# Editing a minibinder against flagellar protein FlaG

The target was flagellar protein FlaG from Acidaminococcus.

Target sequence: MTNMKHRDPKTDDIYMISDRKGWRKTREGQKMTLELNEEQRAELARLQALDAKQKARVLELLENTLSAADVHVFLTLDDSKETVTISYLESCKPNKVVNINLDNPMAMLVDIFKSAGRDLLEEA

Starting binder sequence: RRRRRRRRLARLLLKLSEAMEARDWAQVREIMADFFDFVEDDDDDEDGDFPESMIILLQELYDMLEEEEER

Predicted structure:
Amino acid sequence: MTNMKHRDPKTDDIYMISDRKGWRKTREGQKMTLELNEEQRAELARLQALDAKQKARVLELLENTLSAADVHVFLTLDDSKETVTISYLESCKPNKVVNINLDNPMAMLVDIFKSAGRDLLEEA
Amino acid sequence: RRRRRRRRLARLLLKLSEAMEARDWAQVREIMADFFDFVEDDDDDEDGDFPESMIILLQELYDMLEEEEER
């Protein structure tokens, strides 16, 4: 019953971008998506904005949960450097920079959870 | 109570990280469900901010997990 997609040269490129797998994981994939037409670039930007919004929200929620556990940190996402900086607001610890995976919010969380979890155990 | 709360959070974060890295979504769901039950049963939730904050975080993680499994 699934409607077959109309095979249009213009939409065919959009379909590839929507697949997301290899195109966002490498610099070559990002470069290839930047060579797309305006409609394809707008769709990529929309999907990237949705990803960024979800990353920012989950980091904010993690900050709130840590603060409620009396661990006061500030989590700063830097998409261009692919890092999250953990700033310790009430301790003498230096800021901690965590390299993250930008493929999706879940991949980012693997690295953040590992670093924050280890820090919490050391403080205990 | 603060020290106990930190340990619970630390264990949650480390268990989630390990299961998520392995892409074991069934294990991720189990870890989150265990933590929900633990938070609900804990009689030291004098600070309503932590249980509420944790529940909100876990709900967002469930939503993200559902999207990841449906991709």

Every structure and every change in binding described here was computed, not measured.

## Design 1: R6H and D49T

Binder Arg6, in helix 1, lay against target Val71, while Asp49, in a binder loop, only grazed target Ala68. Together, R6H and D49T were a large predicted loss for binding.

The variant could not be placed reliably on the target, so there were no new contacts to read. Histidine may have lacked the reach of arginine, but the two edits could not be judged separately. The starting design remained the running best.

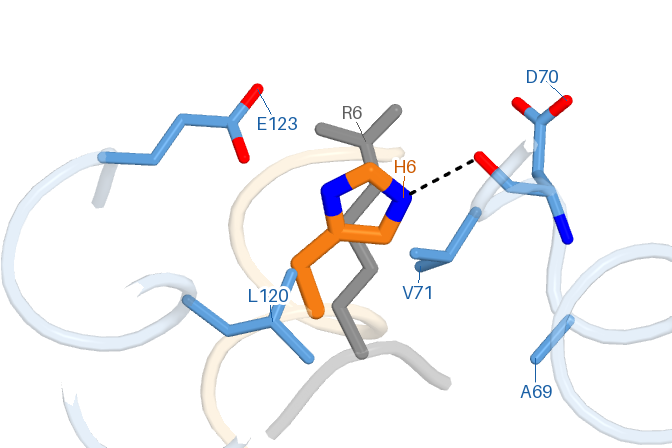
R6H near target Ala69, Val71 and Leu120, with the old side chain in gray, the new one in orange and target residues in blue. Here and below, any dashes link polar atoms that lie close in one sampled model; the text counts only contacts that most of the models share.

## Design 2: R71Q

Arg71, the binder's last residue, had no lasting contact with the target. With R71Q, the binder was predicted to grip the target far worse.

No dependable binding mode emerged. The edit removed a positive charge from the tail, but the contacts did not explain so large a loss.

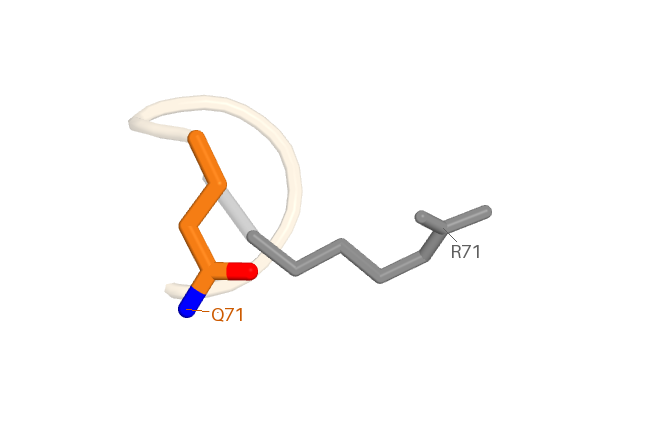
R71Q, with the variant laid onto the earlier pose and no target residue near enough to draw.

## Design 3: F50L and E67Y

Phe50, in a binder loop, covered target Ala68 and Ala69, and binder Glu67, in helix 3, hydrogen-bonded to target Gln54. In the prediction, F50L with E67Y seemed to hurt binding badly.

Leu50 found no steady partner, and Tyr67 merely brushed target Arg27 and Asp103. The binder shifted, losing contacts that included the hydrogen bond from its Ser17 to the backbone of target Val110. Either the missing ring or the missing glutamate could have unsettled it.

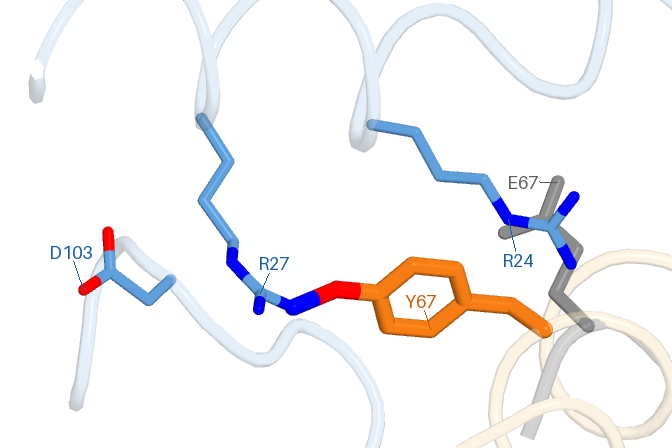
E67Y near target Arg24, Arg27 and Asp103, with the old binder laid onto the new pose.

## Design 4: M20R

Binder Met20, in helix 1, sat among target Met106, Leu109, Val110 and Phe113. According to the prediction, the M20R variant bound far worse than the running best.

Its position on the target was uncertain. Methionine's neighbors were all hydrophobic, so arginine would probably have had to give up water around its charge with no acidic partner in return.

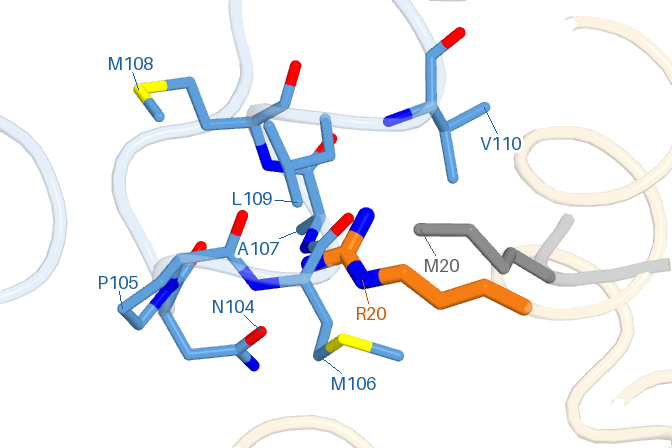
M20R near target Met106, Leu109 and Val110, with the variant laid onto the earlier pose.

## Design 5: S17D and L65P

Binder Ser17, in helix 1, hydrogen-bonded to the backbone of target Val110 and touched target Phe113 and Lys114. Binder Leu65, in helix 3, rested on target Met106. With S17D and L65P, predicted affinity fell far below that of the running best.

There was no trustworthy complex to inspect, and both edits were suspect. A charged aspartate side chain cannot donate a hydrogen bond to a backbone carbonyl as serine can, and proline tends to break a helix.

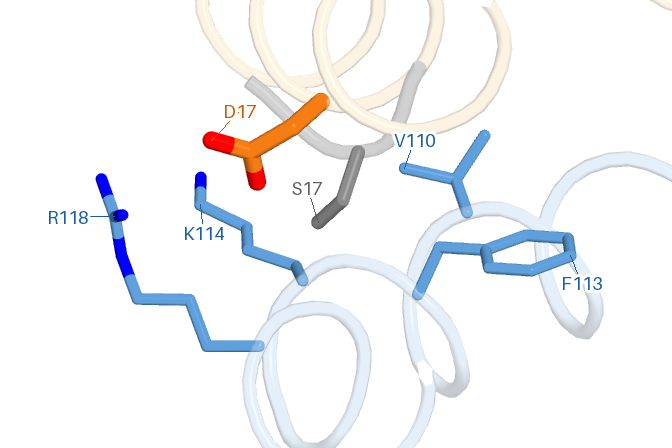
S17D beside target Val110, Phe113, Lys114 and Arg118.

## Design 6: S17D and E60H

The same edit at binder Ser17 came with E60H in helix 3, where binder Glu60 had formed a salt bridge with target Arg57 and touched target Leu61. Predicted binding after these edits was much weaker.

Again the binder found no convincing placement. The shared S17D pointed to trouble in burying a carboxylate, though it was never tested alone, and histidine would also be expected to forfeit the salt bridge.

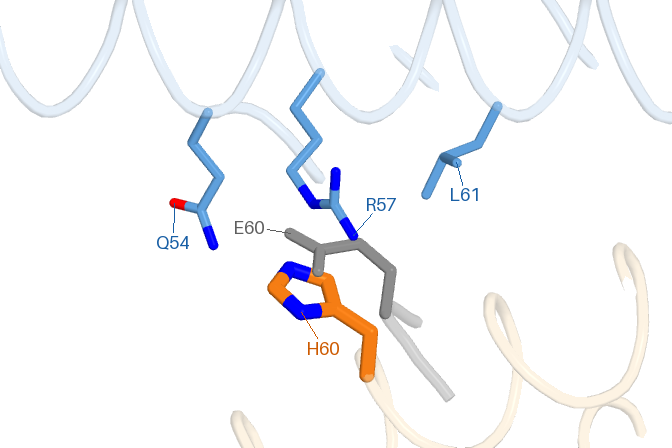
E60H near target Gln54, Arg57 and Leu61, with the variant laid onto the earlier pose.

## Design 7: R3P

Binder Arg3, at the start of helix 1, made no consistent contact with the target. R3P was a predicted gain for binding and was carried forward in the running best.

Pro3 did not engage the target either, and binder Glu60 lost its packing against target Arg57, so the contacts did not account for the gain. Proline is often comfortable in a helix's first turn, and it may have steadied this one while easing repulsion among the binder's arginines.

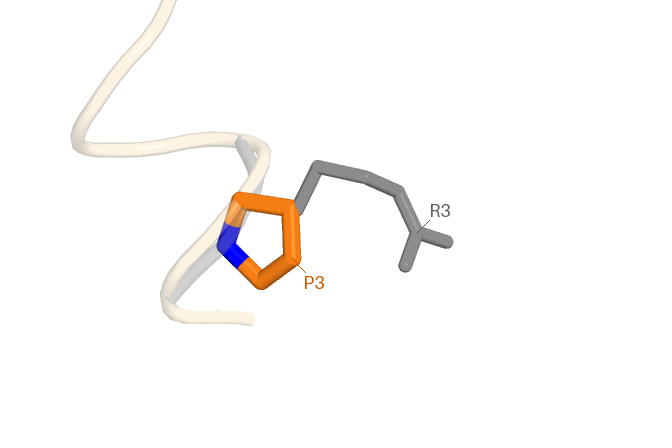
R3P, with no target residue close enough to show.

## Design 8: L9V and L14W

In helix 1, binder Leu9 touched target Thr65, Leu66 and Leu120, and binder Leu14 touched target Lys114, Gly117 and Leu121. With L9V and L14W, the modelled binder gripped the target less well than the running best.

The pose moved. Val9 reached only target Ala69, Trp14 lay over target Gly117, Arg118 and Leu121, and binder Arg6 lost a salt bridge with target Glu123. Shrinking one side chain while enlarging another may have tipped the helix, though neither edit was isolated.

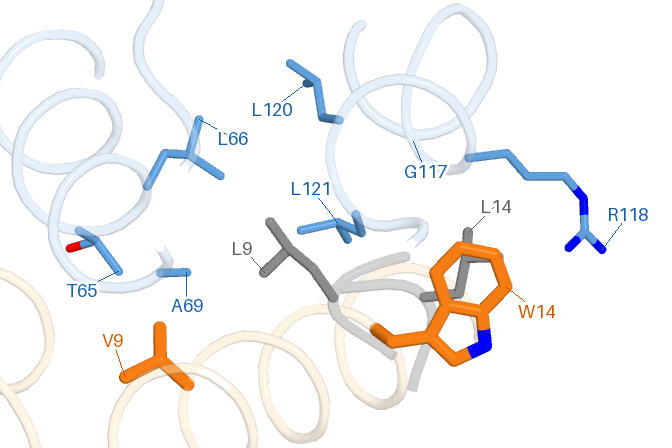
L14W and L9V among target Thr65, Leu66, Ala69, Gly117, Arg118 and Leu121.

## Design 9: A10G and E70A

Binder Ala10, in helix 1, pressed against target Gly117, Leu120 and Leu121, whereas binder Glu70, at the end of helix 3, had no regular partner. A10G with E70A seemed to help predicted binding, and both joined R3P in the running best.

Gly10 only skimmed the same residues, but binder Arg7 and Arg11 now reached target Leu121. Contacts with target Asp70 and Glu123 were lost. Removing the methyl may have let the helix settle more comfortably, although alanine at binder position 70 could also have helped by thinning a run of glutamates.

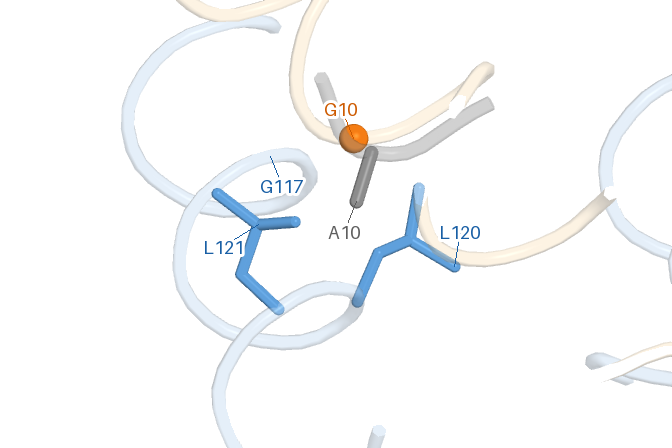
A10G opposite target Gly117, Leu120 and Leu121.

## Design 10: R7L

Binder Arg7, in helix 1, leaned on target Leu121. The prediction had the R7L variant binding about as well as the running best, and the edit was not kept.

Leu7 held the same contact, while binder Leu57 lost touch with target Leu62. An aliphatic stretch apparently sufficed here, with or without a charge at its tip.

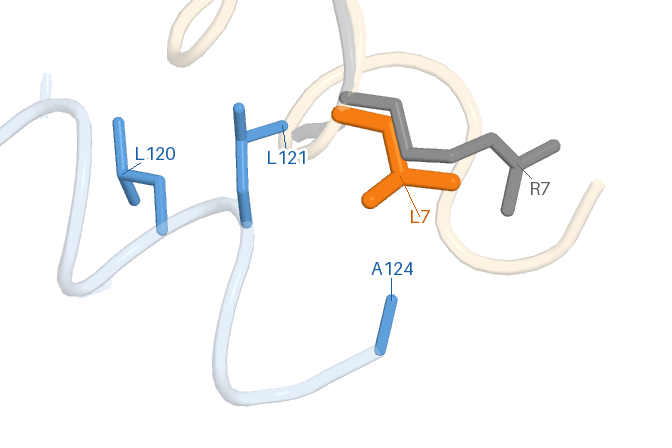
R7L beside target Leu120, Leu121 and Ala124.

## Design 11: M54N

Binder Met54, in helix 3, lay against target Thr65. M54N diminished predicted affinity relative to the running best.

Asn54 met target Asn64 instead, and the binder shifted. Its Phe35 picked up target Thr65, but its Ser17 lost the hydrogen bond to target Val110. A short polar amide was probably a poor substitute for methionine's long, pliable nonpolar surface.

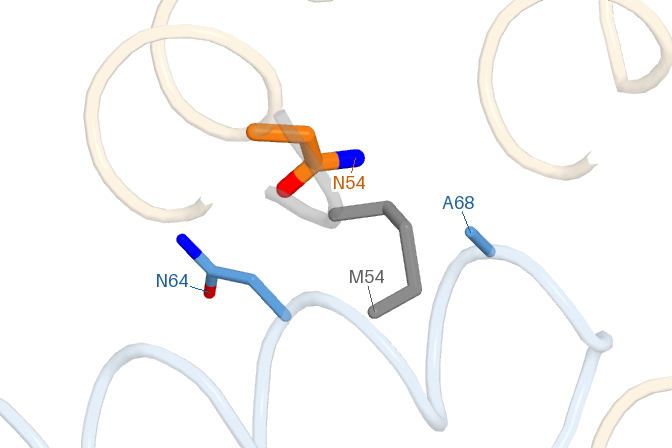
M54N near target Asn64 and Ala68, with the old binder laid onto the new pose.

## Design 12: L57T

Binder Leu57, in helix 3, nestled among target Leu61, Leu62 and Thr65. Computed binding after L57T was much weaker.

Of those partners, Thr57 kept only Leu61. The pose changed, and binder Ser17 lost its bond to the target backbone. Threonine, shorter, more polar and less at home in a helix, probably left this hydrophobic patch underfilled.

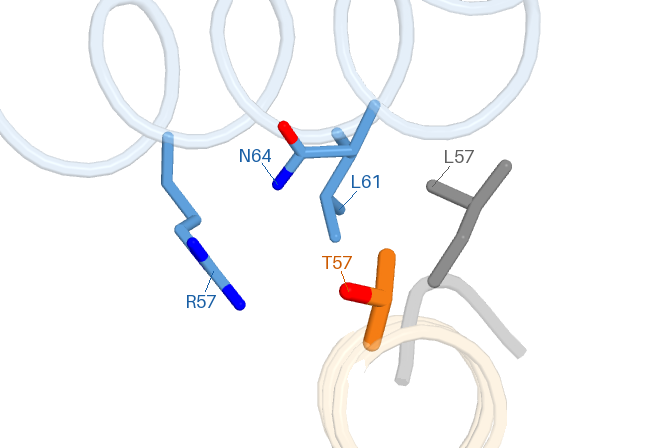
L57T near target Arg57, Leu61 and Asn64, with the old binder laid onto the new pose.

## Design 13: L57N

The same binder leucine, with its contacts to target Leu61, Leu62 and Thr65, became asparagine. L57N was a large loss for predicted binding.

Asn57 touched only target Leu61. Binder Phe50 left target Ala68 and Ala69, and the binder's Ser17 hydrogen bond disappeared again. Since asparagine roughly resembles leucine in shape, the result suggested that nonpolar character mattered here.

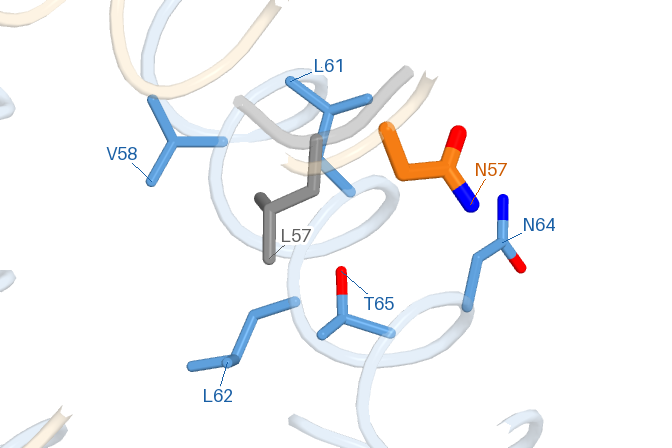
L57N among target Val58, Leu61, Leu62 and Thr65.

## Design 14: L13P and L14F

In the middle of helix 1, binder Leu13 contacted target Phe113, Ala116 and Gly117, and binder Leu14 contacted target Lys114 and Gly117. With L13P and L14F, the binder's predicted grip was far worse.

No reliable arrangement was found. Proline was the likelier culprit, because midway along a helix it removes a backbone hydrogen bond that a first-turn proline does not. The bulkier Phe14 could also have contributed.

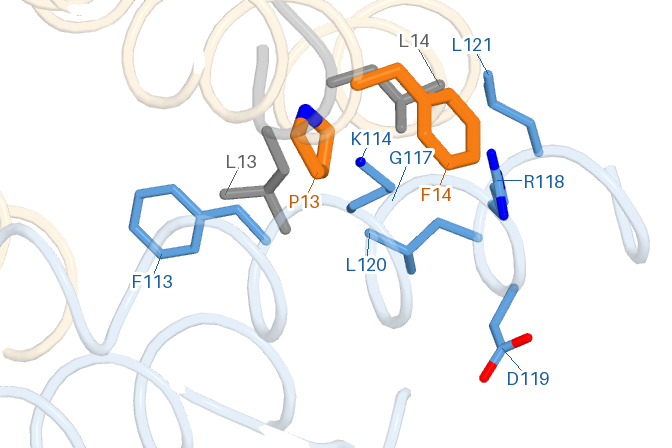
L14F and L13P near target Phe113, Lys114, Gly117 and Leu121, with the variant laid onto the earlier pose.

## Design 15: L57D

Aspartate replaced binder Leu57, the residue facing target Leu61, Leu62 and Thr65. In the model, L57D seemed to hurt binding severely.

Asp57 touched target Leu61, formed a salt bridge with target Arg57 and hydrogen-bonded to target Asn64, while binder Ser17 again lost its hydrogen bond. The new polar contacts apparently could not repay the lost hydrophobic packing, in keeping with threonine and asparagine at this position.

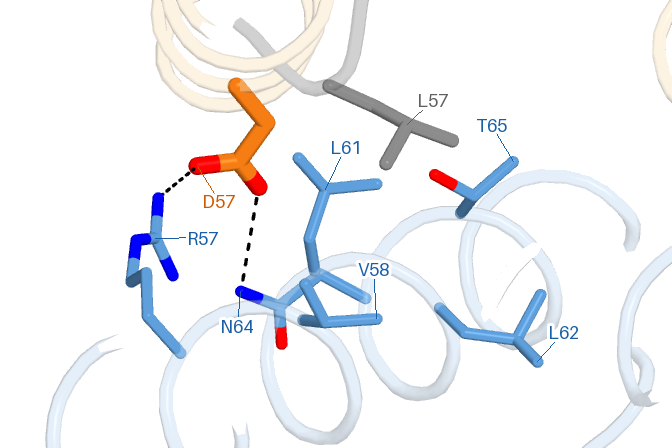
L57D among target Arg57, Leu61, Leu62, Asn64 and Thr65.

## Design 16: S53Y

Binder Ser53, early in helix 3, touched target Thr65 and hydrogen-bonded to it through the binder backbone. According to the prediction, the S53Y variant bound better than the running best, and the edit was kept.

Tyr53 lay along target Glu60 and hydrogen-bonded to both that residue and target Arg57. The pose shifted, bringing binder Arg2 against target Ala68, Ala69 and Asp70 and drawing binder Met20 away from target Leu109, Val110 and Phe113. Tyrosine probably helped by carrying a hydroxyl out to charged groups beyond serine's reach, though the repositioning may have mattered too.

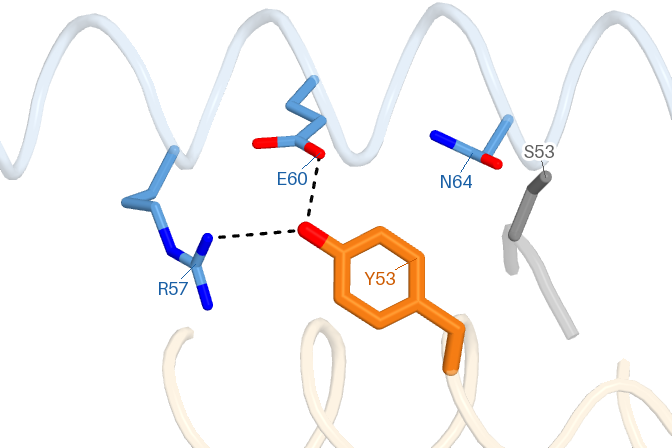
S53Y near target Arg57, Glu60 and Asn64, with the old binder laid onto the new pose.

## The final design: R3P, A10G, S53Y and E70A

Design 16 was the best overall. It carried R3P, A10G, S53Y and E70A, had a confidently modelled interface, and was predicted to bind far better than the starting design.

Final binder sequence: RRPRRRRRLGRLLLKLSEAMEARDWAQVREIMADFFDFVEDDDDDEDGDFPEYMIILLQELYDMLEEEEAR

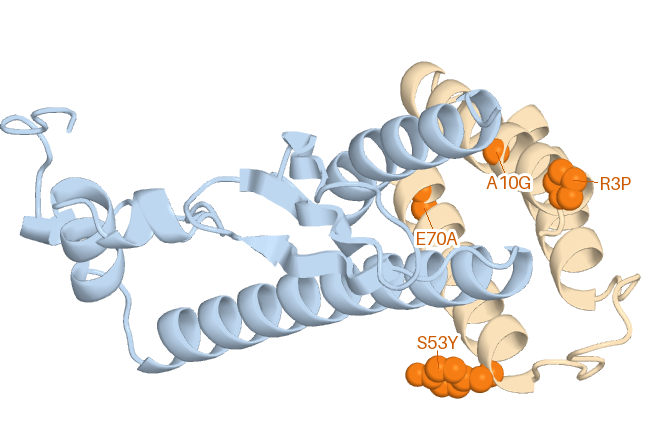
The final complex, with the target in pale blue, the binder in pale orange and side chains that differ from the start as orange spheres.

## What this target wants from a binder

The predictions favored two binder helices laid against a largely hydrophobic, helical surface. On helix 1, the leucines at 9, 13 and 14 covered target Leu66, Phe113, Gly117 and Leu120, with a very small residue at binder position 10. Binder Ser17 bonded to the backbone of target Val110, an interaction missing from several poorer designs, and binder Glu21 paired with target Lys114. Arginines near the binder's N terminus met the backbone of target Ala68 and Ala69, while position 7 accepted arginine or leucine.

On helix 3, the predictions favored nonpolar side chains at binder Met54 and especially Leu57, with Tyr53 and Glu60 making polar contacts to target Arg57. Binder Met64 and Leu65, along with Met20 from helix 1, gathered around target Met106.

The predictions disfavored polar or charged replacements at binder positions 20, 54 and 57, even when a new salt bridge formed. On the weaker evidence of paired edits, they also argued against aspartate at 17 and against proline within an interface helix, as distinct from proline at its start.